Biochemist: What is the target, and where is the site?

Structural biologist: It is methylated-DNA--protein-cysteine methyltransferase, a DNA repair protein, from Alkaliphilus serpentinus. The site comprises strands near its N-terminus and the neighbouring helices and loops. All structures and binding outcomes here are computed, not measured, and may be mistaken.

Biochemist: The target sequence is: MVINLASTTKGLAFIDFNKDTETFNDTLIKAFPNGIIQSDDTENQIYIKQLQEYFSGTRRSFNLPLDLRGTPFQIKVWKALMEIPFGETVSYKFIAERIENPKGTRAVGMANNKNKIPIIIPCHRVVGSDGRLVGYGGGMEIKRTLLGLEGIKISEVDDRVIV

The starting design, a 76-residue minibinder, is: MKEKIRTIQLFVFELNPEKGRRYFMEPRNLDTGRFVGVLGAPRTEEELKRLSELLKKEFTEEERKEIYALIEEAKQ

Predicted structure:
Amino acid sequence: MVINLASTTKGLAFIDFNKDTETFNDTLIKAFPNGIIQSDDTENQIYIKQLQEYFSGTRRSFNLPLDLRGTPFQIKVWKALMEIPFGETVSYKFIAERIENPKGTRAVGMANNKNKIPIIIPCHRVVGSDGRLVGYGGGMEIKRTLLGLEGIKISEVDDRVIV
Amino acid sequence: MKEKIRTIQLFVFELNPEKGRRYFMEPRNLDTGRFVGVLGAPRTEEELKRLSELLKKEFTEEERKEIYALIEEAKQ
């Protein structure tokens, strides 16, 4: 797995998976047309450290500044996702009800898939009402990896969370 | 004037998964393509000692052998 990360002086702005440098930088140029893109391990150390701790199994929650940019609806969904505890899953319907838009399950799914800061904003913790893994912006293998790291068991037969 | 967008790449290596999911993460500079963490440049004796202490806190002896193999591979 390869994780590309970008931050601003305001905080962590983007994470993506398994993209080459050119593809990731093209995304950043579109998001920050007047920005200067420069690789920097020192200025990103707080994000690197907490992600290292998460992947090693010693961190269950993040305390990081975010530079979260999106539509008002997207922001509302992403903030609701951050309330899902480590090692737990909820349905898309649950999130739709949580944001007081109970008929908006499809729109919640789209916003979940457009999450710009996955892992930190735990879009991988949202599943179908029947417990099945449905779509993930970083790919299904990454979703399985993150859920597995969090101790969530998944049926190999039908990709359903085992309670 | 211009906004600084600070990037980093993280390589996530799966260590021997027989007893659970264990991961080792290594930062890489996107501009130079060089590793800048555990797999990075040659180390002093003091840096190797600190590395050994850090790895002992988080990884088993078997997992550490895999990490040291990645270190040797990265020298190529």

Is editing the binder's arginine 21 to glycine and proline 27 to glutamate favourable or unfavourable?

Structural biologist: Predicted to be favourable. In the binder's second strand, Pro27 only grazes the target, whereas Glu27 hydrogen-bonds to target Gln45 and packs against Ile48. That may outweigh the loop contact with target Gly148 that Gly21 gives up, though the edits' effects cannot be separated. This variant becomes the running best.

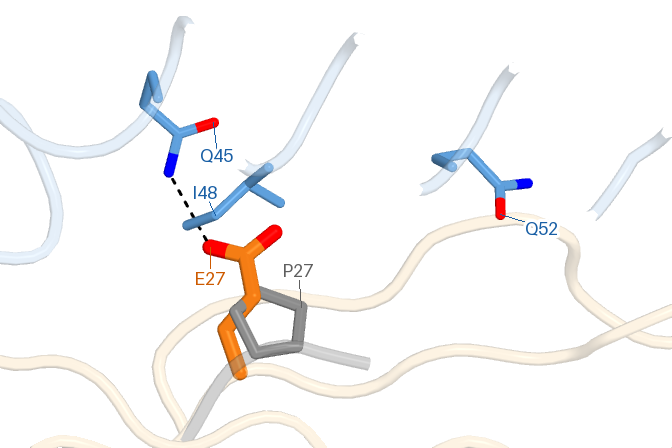
Proline 27 to glutamate, with the old side chain gray, the new one orange, and target Gln45, Ile48 and Gln52 blue. Here and below, any dashes link polar atoms that lie close in one sampled model; the description keeps to bonds found in a majority of the models.

Biochemist: Verdict on glutamine 9 to tyrosine with methionine 25 to isoleucine?

Structural biologist: Highly detrimental, by prediction. In the running best, first-strand Gln9 hydrogen-bonds to target Asn4 and touches Val2, while Met25 lies against target Leu51 and Gln52. The variant has no reliable modelled placement, so the cause is unclear.

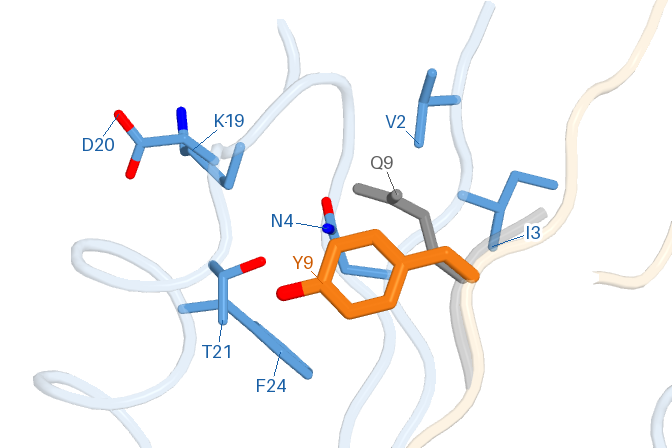
Glutamine 9 to tyrosine, with target residues including Val2 and Asn4.

Biochemist: True or false: with leucine 39 to phenylalanine and glutamate 58 to arginine, it binds less tightly than the running best.

Structural biologist: False; it is predicted to bind more tightly. In the third strand, Phe39 keeps leucine's contact with target Gln52 and also reaches Ser56, so the ring plausibly covers more of that helix. Helical Arg58 brushes target Val2, where glutamate had no lasting contact. Both edits carry forward into the new running best.

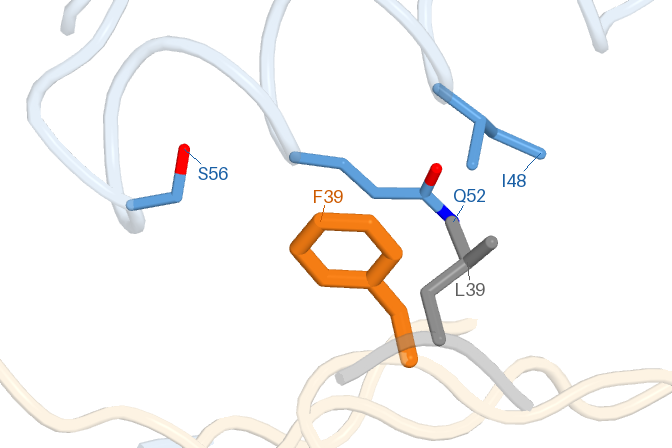
Leucine 39 to phenylalanine, with target Ile48, Gln52 and Ser56.

Biochemist: Do arginine 6 to asparagine and aspartate 31 to arginine make a better or worse binder?

Structural biologist: A much worse one, as modelled. First-strand Asn6 trades the salt bridge with target Glu43 for a hydrogen bond to Gln38. The loop's backbone partner switches from target Ser39 to Ile37 with Arg31. Binder Thr7 also loses bonds to target Asp40 and Asn44, suggesting a loosened strand.

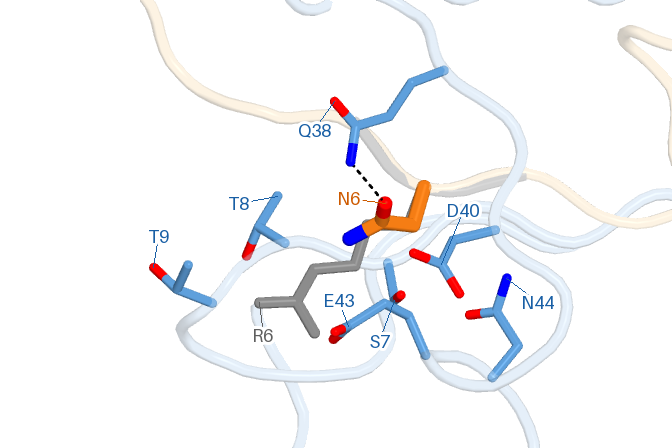
Arginine 6 to asparagine, with target residues including Gln38, Asp40 and Glu43.

Biochemist: Do isoleucine 8 to leucine and aspartate 31 to glutamate hurt binding?

Structural biologist: Yes, they are predicted to hurt. Leu8 keeps isoleucine's contacts, including target Leu5 and Ile48. Glu31 loses the hydrogen bond to the backbone of target Ser39 and hardly meets the surface, so the shorter acid may fit better.

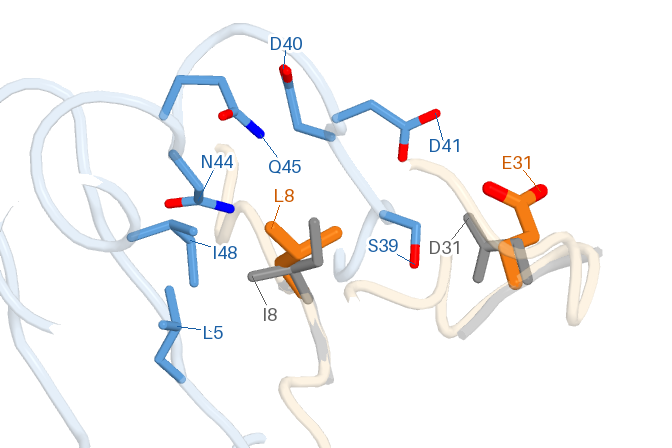
Isoleucine 8 to leucine and aspartate 31 to glutamate, with target residues including Leu5, Ser39 and Ile48.

Biochemist: Are isoleucine 5 to tyrosine and leucine 10 to valine expected to enhance or reduce affinity?

Structural biologist: Expected to reduce it. Ile5 nestles among target Leu28, Phe32, Ile36 and Ile37; Tyr5 gains Thr8 and Phe14 but stops packing against Ile36. Further along the strand, the shorter Val10 no longer reaches target Ile48. Either change could weaken the hydrophobic fit.

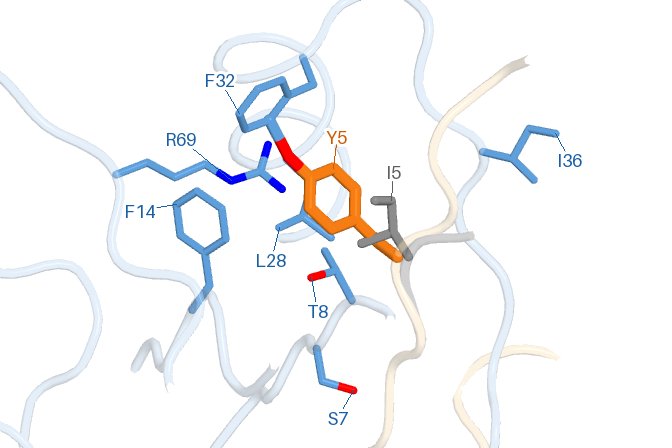
Isoleucine 5 to tyrosine, with target residues including Phe14, Leu28 and Phe32.

Biochemist: Are glutamate 3 to leucine and lysine 4 to methionine favourable or unfavourable?

Structural biologist: Strongly unfavourable in the prediction. Leu3 escapes the like charge of target Asp67 but forfeits the salt bridge with Arg69. Met4 packs against target Ile36 and Gln38, where lysine had only glancing contacts. The added packing apparently fails to compensate.

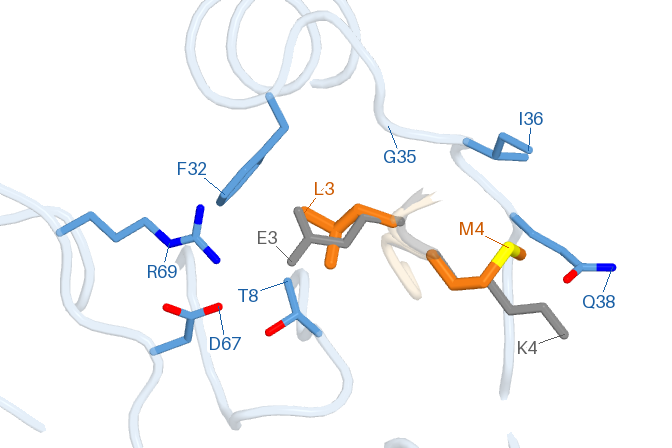
Glutamate 3 to leucine and lysine 4 to methionine, with target residues including Ile36, Asp67 and Arg69.

Biochemist: Verdict on arginine 6 to phenylalanine with threonine 7 to valine?

Structural biologist: Predicted to be detrimental. Phe6 still lies against target Glu43 but cannot form a salt bridge. Val7 keeps backbone bonds to target Gln38 and Ser39 while losing those to Asp40 and Asn44, which may weaken the strand pairing.

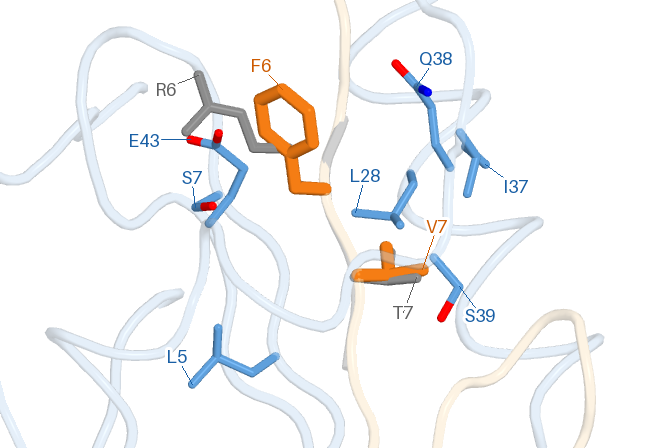
Arginine 6 to phenylalanine and threonine 7 to valine, with target residues including Gln38, Ser39 and Glu43.

Biochemist: True or false: isoleucine 5 to tyrosine with tyrosine 23 to histidine binds less tightly than the running best.

Structural biologist: True; far less tightly, by prediction. Here Tyr5 stops packing against target Leu28, Ile36 and Ile37. Second-strand Tyr23 spans target Phe55, Thr145 and Leu149, but the smaller, more polar His23 keeps only Phe55, adding a bond to its backbone. Both patches seem less well covered.

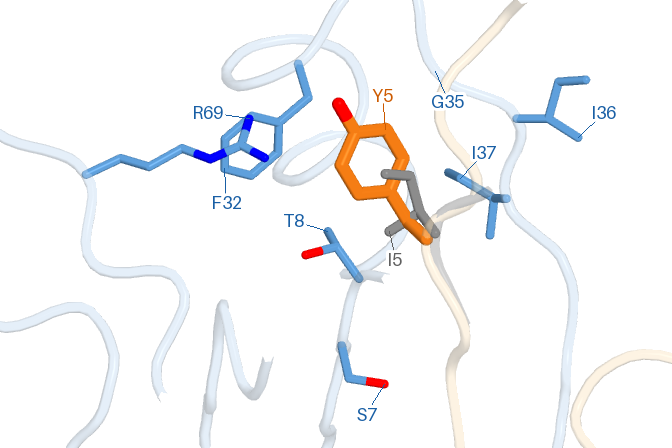
Isoleucine 5 to tyrosine, with target residues including Thr8, Phe32 and Gly35.

Biochemist: Better or worse with lysine 4 to proline and valine 36 to alanine?

Structural biologist: Predicted to be much worse. Pro4 picks up target Thr9, and third-strand Ala36 still touches target Asp41, so these contacts explain little. Proline lacks a backbone amide hydrogen and may distort the first strand.

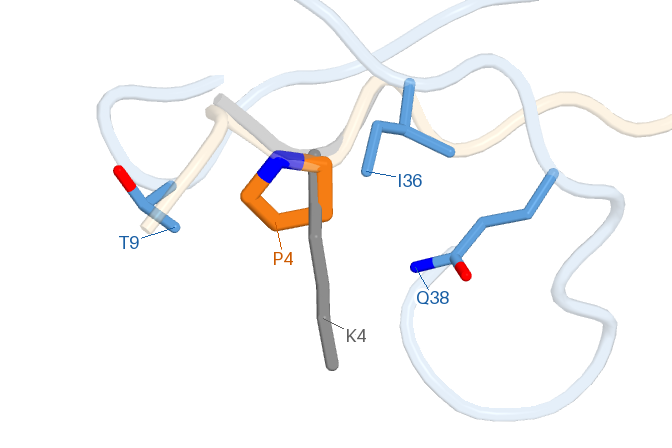
Lysine 4 to proline, with target Thr9, Ile36 and Gln38.

Biochemist: Do isoleucine 5 to phenylalanine and arginine 6 to glutamate hurt binding?

Structural biologist: Yes, badly, as modelled. Phe5 exchanges packing against target Ile36 and Ile37 for Thr8 and Gly35. Glu6 replaces the salt bridge with a negative charge beside target Asp40 and Glu43, which probably repel it.

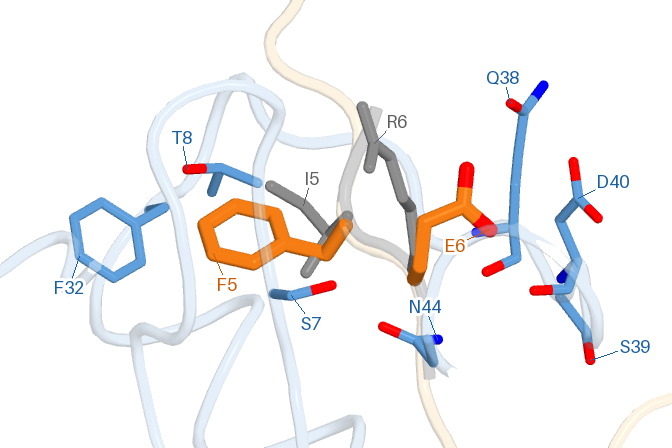
Isoleucine 5 to phenylalanine and arginine 6 to glutamate, with target residues including Phe32 and Asp40.

Biochemist: Should threonine 7 to leucine and tyrosine 23 to isoleucine enhance or reduce affinity?

Structural biologist: A large reduction is expected. Leu7 adds packing, including target Leu28 and Ile37, but loses the bond to Ser39. Ile23 touches target Phe55 and Ser56 while abandoning Thr145 and Leu149, again hinting that tyrosine's reach matters.

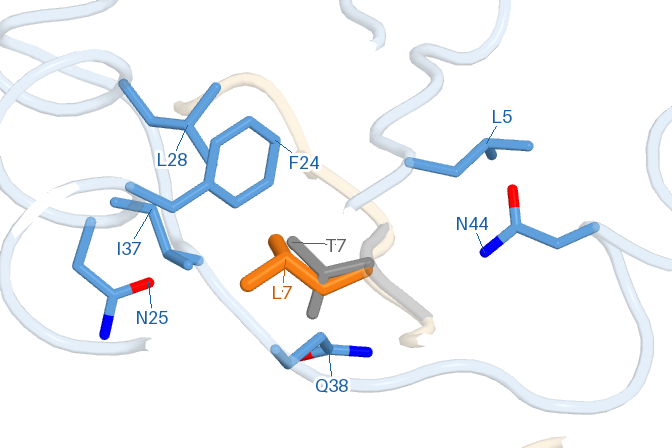
Threonine 7 to leucine, with target residues including Phe24, Leu28 and Ile37.

Biochemist: Are isoleucine 8 to histidine and glutamate 27 to leucine favourable or unfavourable?

Structural biologist: Predicted to be very unfavourable. His8 gains hydrogen bonds to target Asp40, Glu43 and Asn44, but puts a polar ring against hydrophobic Leu5 and Ile48, possibly a poor match. Leu27 keeps target Ile48 but loses glutamate's bonds to Gln45 and Gln52.

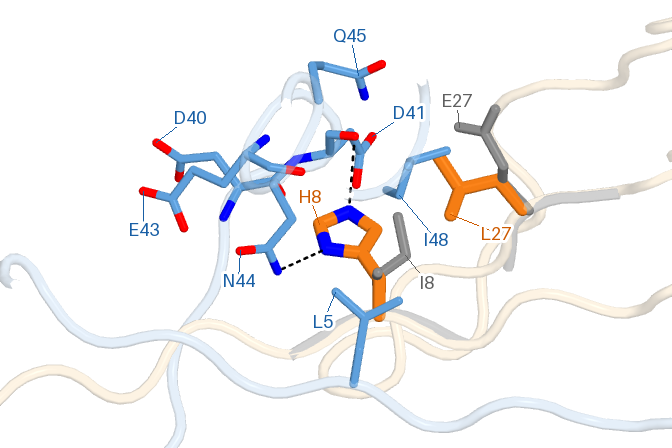
Isoleucine 8 to histidine and glutamate 27 to leucine, with target residues including Leu5, Gln45 and Ile48.

Biochemist: Verdict on threonine 7 to valine with glutamate 27 to proline?

Structural biologist: Neutral, by prediction. This time Val7 keeps the backbone bonds to target Asp40 and Asn44, and adds packing against Ala6, Ile37 and Ser39. Pro27 keeps target Ile48 but loses both glutamine bonds, so these are evidently dispensable here, or offset. The running best stays.

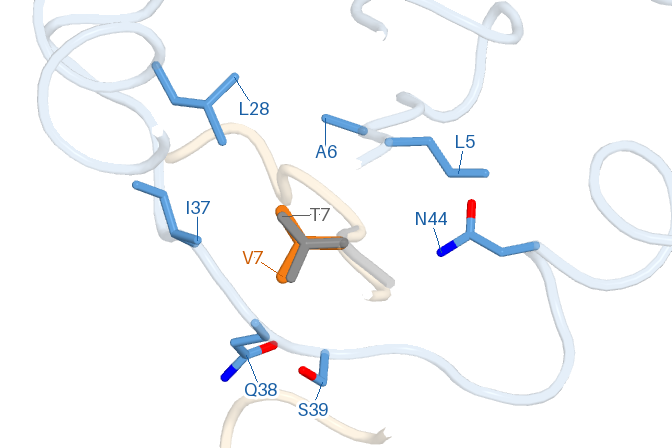
Threonine 7 to valine, with target residues including Ala6, Ile37 and Ser39.

Biochemist: True or false: arginine 6 to phenylalanine with valine 12 to isoleucine binds less tightly than the running best.

Structural biologist: False; predicted binding is roughly equal. Phe6 keeps its backbone bonds and packs against target Asp40 and Glu43, suggesting the salt bridge is not essential. Ile12 meets target Met1, Ile3 and Phe55 just as valine does. Neither edit is kept.

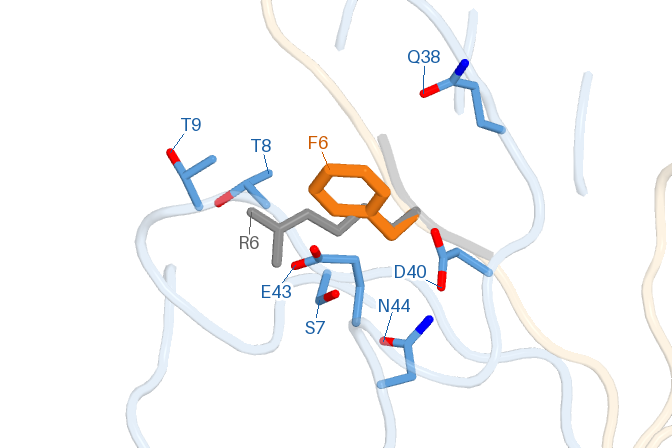
Arginine 6 to phenylalanine, with target residues including Asp40 and Glu43.

Biochemist: Better or worse with arginine 6 to lysine and leucine 10 to glutamine?

Structural biologist: Far worse, in the prediction, and without a trustworthy placement for comparing contacts. Lysine preserves the charge that faces target Glu43, so I suspect polar Gln10, replacing a leucine that rests on target Ile48, but that is inference.

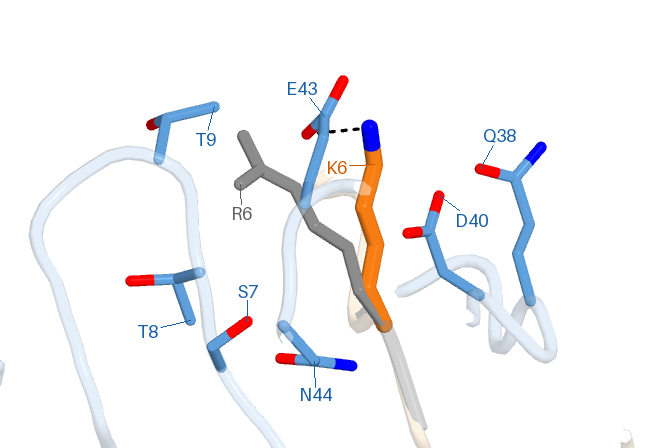
Arginine 6 to lysine, with target residues including Asp40 and Glu43.

Biochemist: Do glutamate 3 to isoleucine and arginine 6 to valine hurt binding?

Structural biologist: Yes, severely, by prediction. The salt bridges with target Arg69 and Glu43 vanish and the binder shifts. Val6 takes Ile8's former place against target Leu5 and Ile48, while Ile3 assumes Ile5's backbone bonds to target Ile36 and Gln38. The strand appears to slip by two residues.

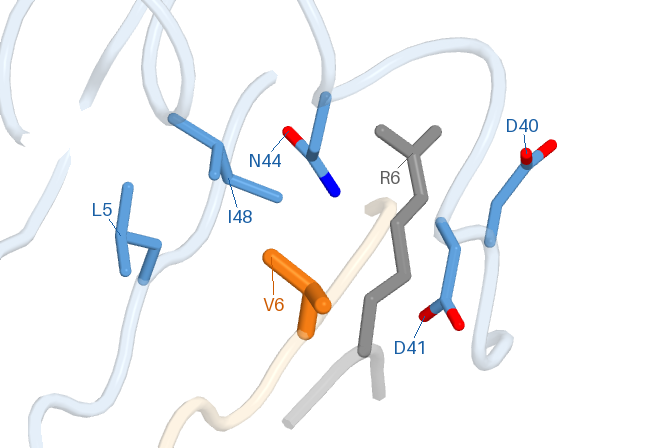
Arginine 6 to valine, with the old binder laid onto the new pose and target residues including Leu5 and Ile48.

Biochemist: Which design is best overall?

Structural biologist: The one with arginine 21 to glycine, proline 27 to glutamate, leucine 39 to phenylalanine and glutamate 58 to arginine. It is predicted to bind far better than the start, with a confidently modelled interface.

Its sequence is: MKEKIRTIQLFVFELNPEKGGRYFMEERNLDTGRFVGVFGAPRTEEELKRLSELLKKRFTEEERKEIYALIEEAKQ

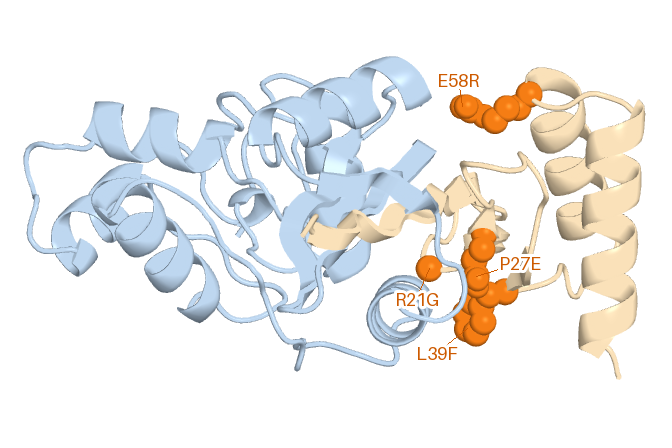
The whole final complex, with the target pale blue, the binder pale orange, and side chains differing from the start as orange spheres.

Biochemist: What does this target want from a binder?

Structural biologist: The edits come in pairs, so individual preferences are inferred. The predictions favour a first strand, binder residues 3 to 12, whose backbone pairs with target Met1 to Ser7 and Ile36 to Asp40. They favour aliphatic side chains at binder positions 5, 8, 10 and 12, plus Tyr23 across target Phe55, Thr145 and Leu149, and Phe39 against target Gln52 and Ser56.

Among the binder's polar residues, they favour Glu3 near target Arg69, Glu27 near Gln45 and Gln52, and Asp31 at Ser39. Binder position 6 takes arginine, while phenylalanine there, valine at 7 and proline at 27 are tolerated in some combinations. The predictions argue against aromatic rings at 5, proline at 4, an acid at 6, polar residues at 8 or 10, and smaller side chains at 23.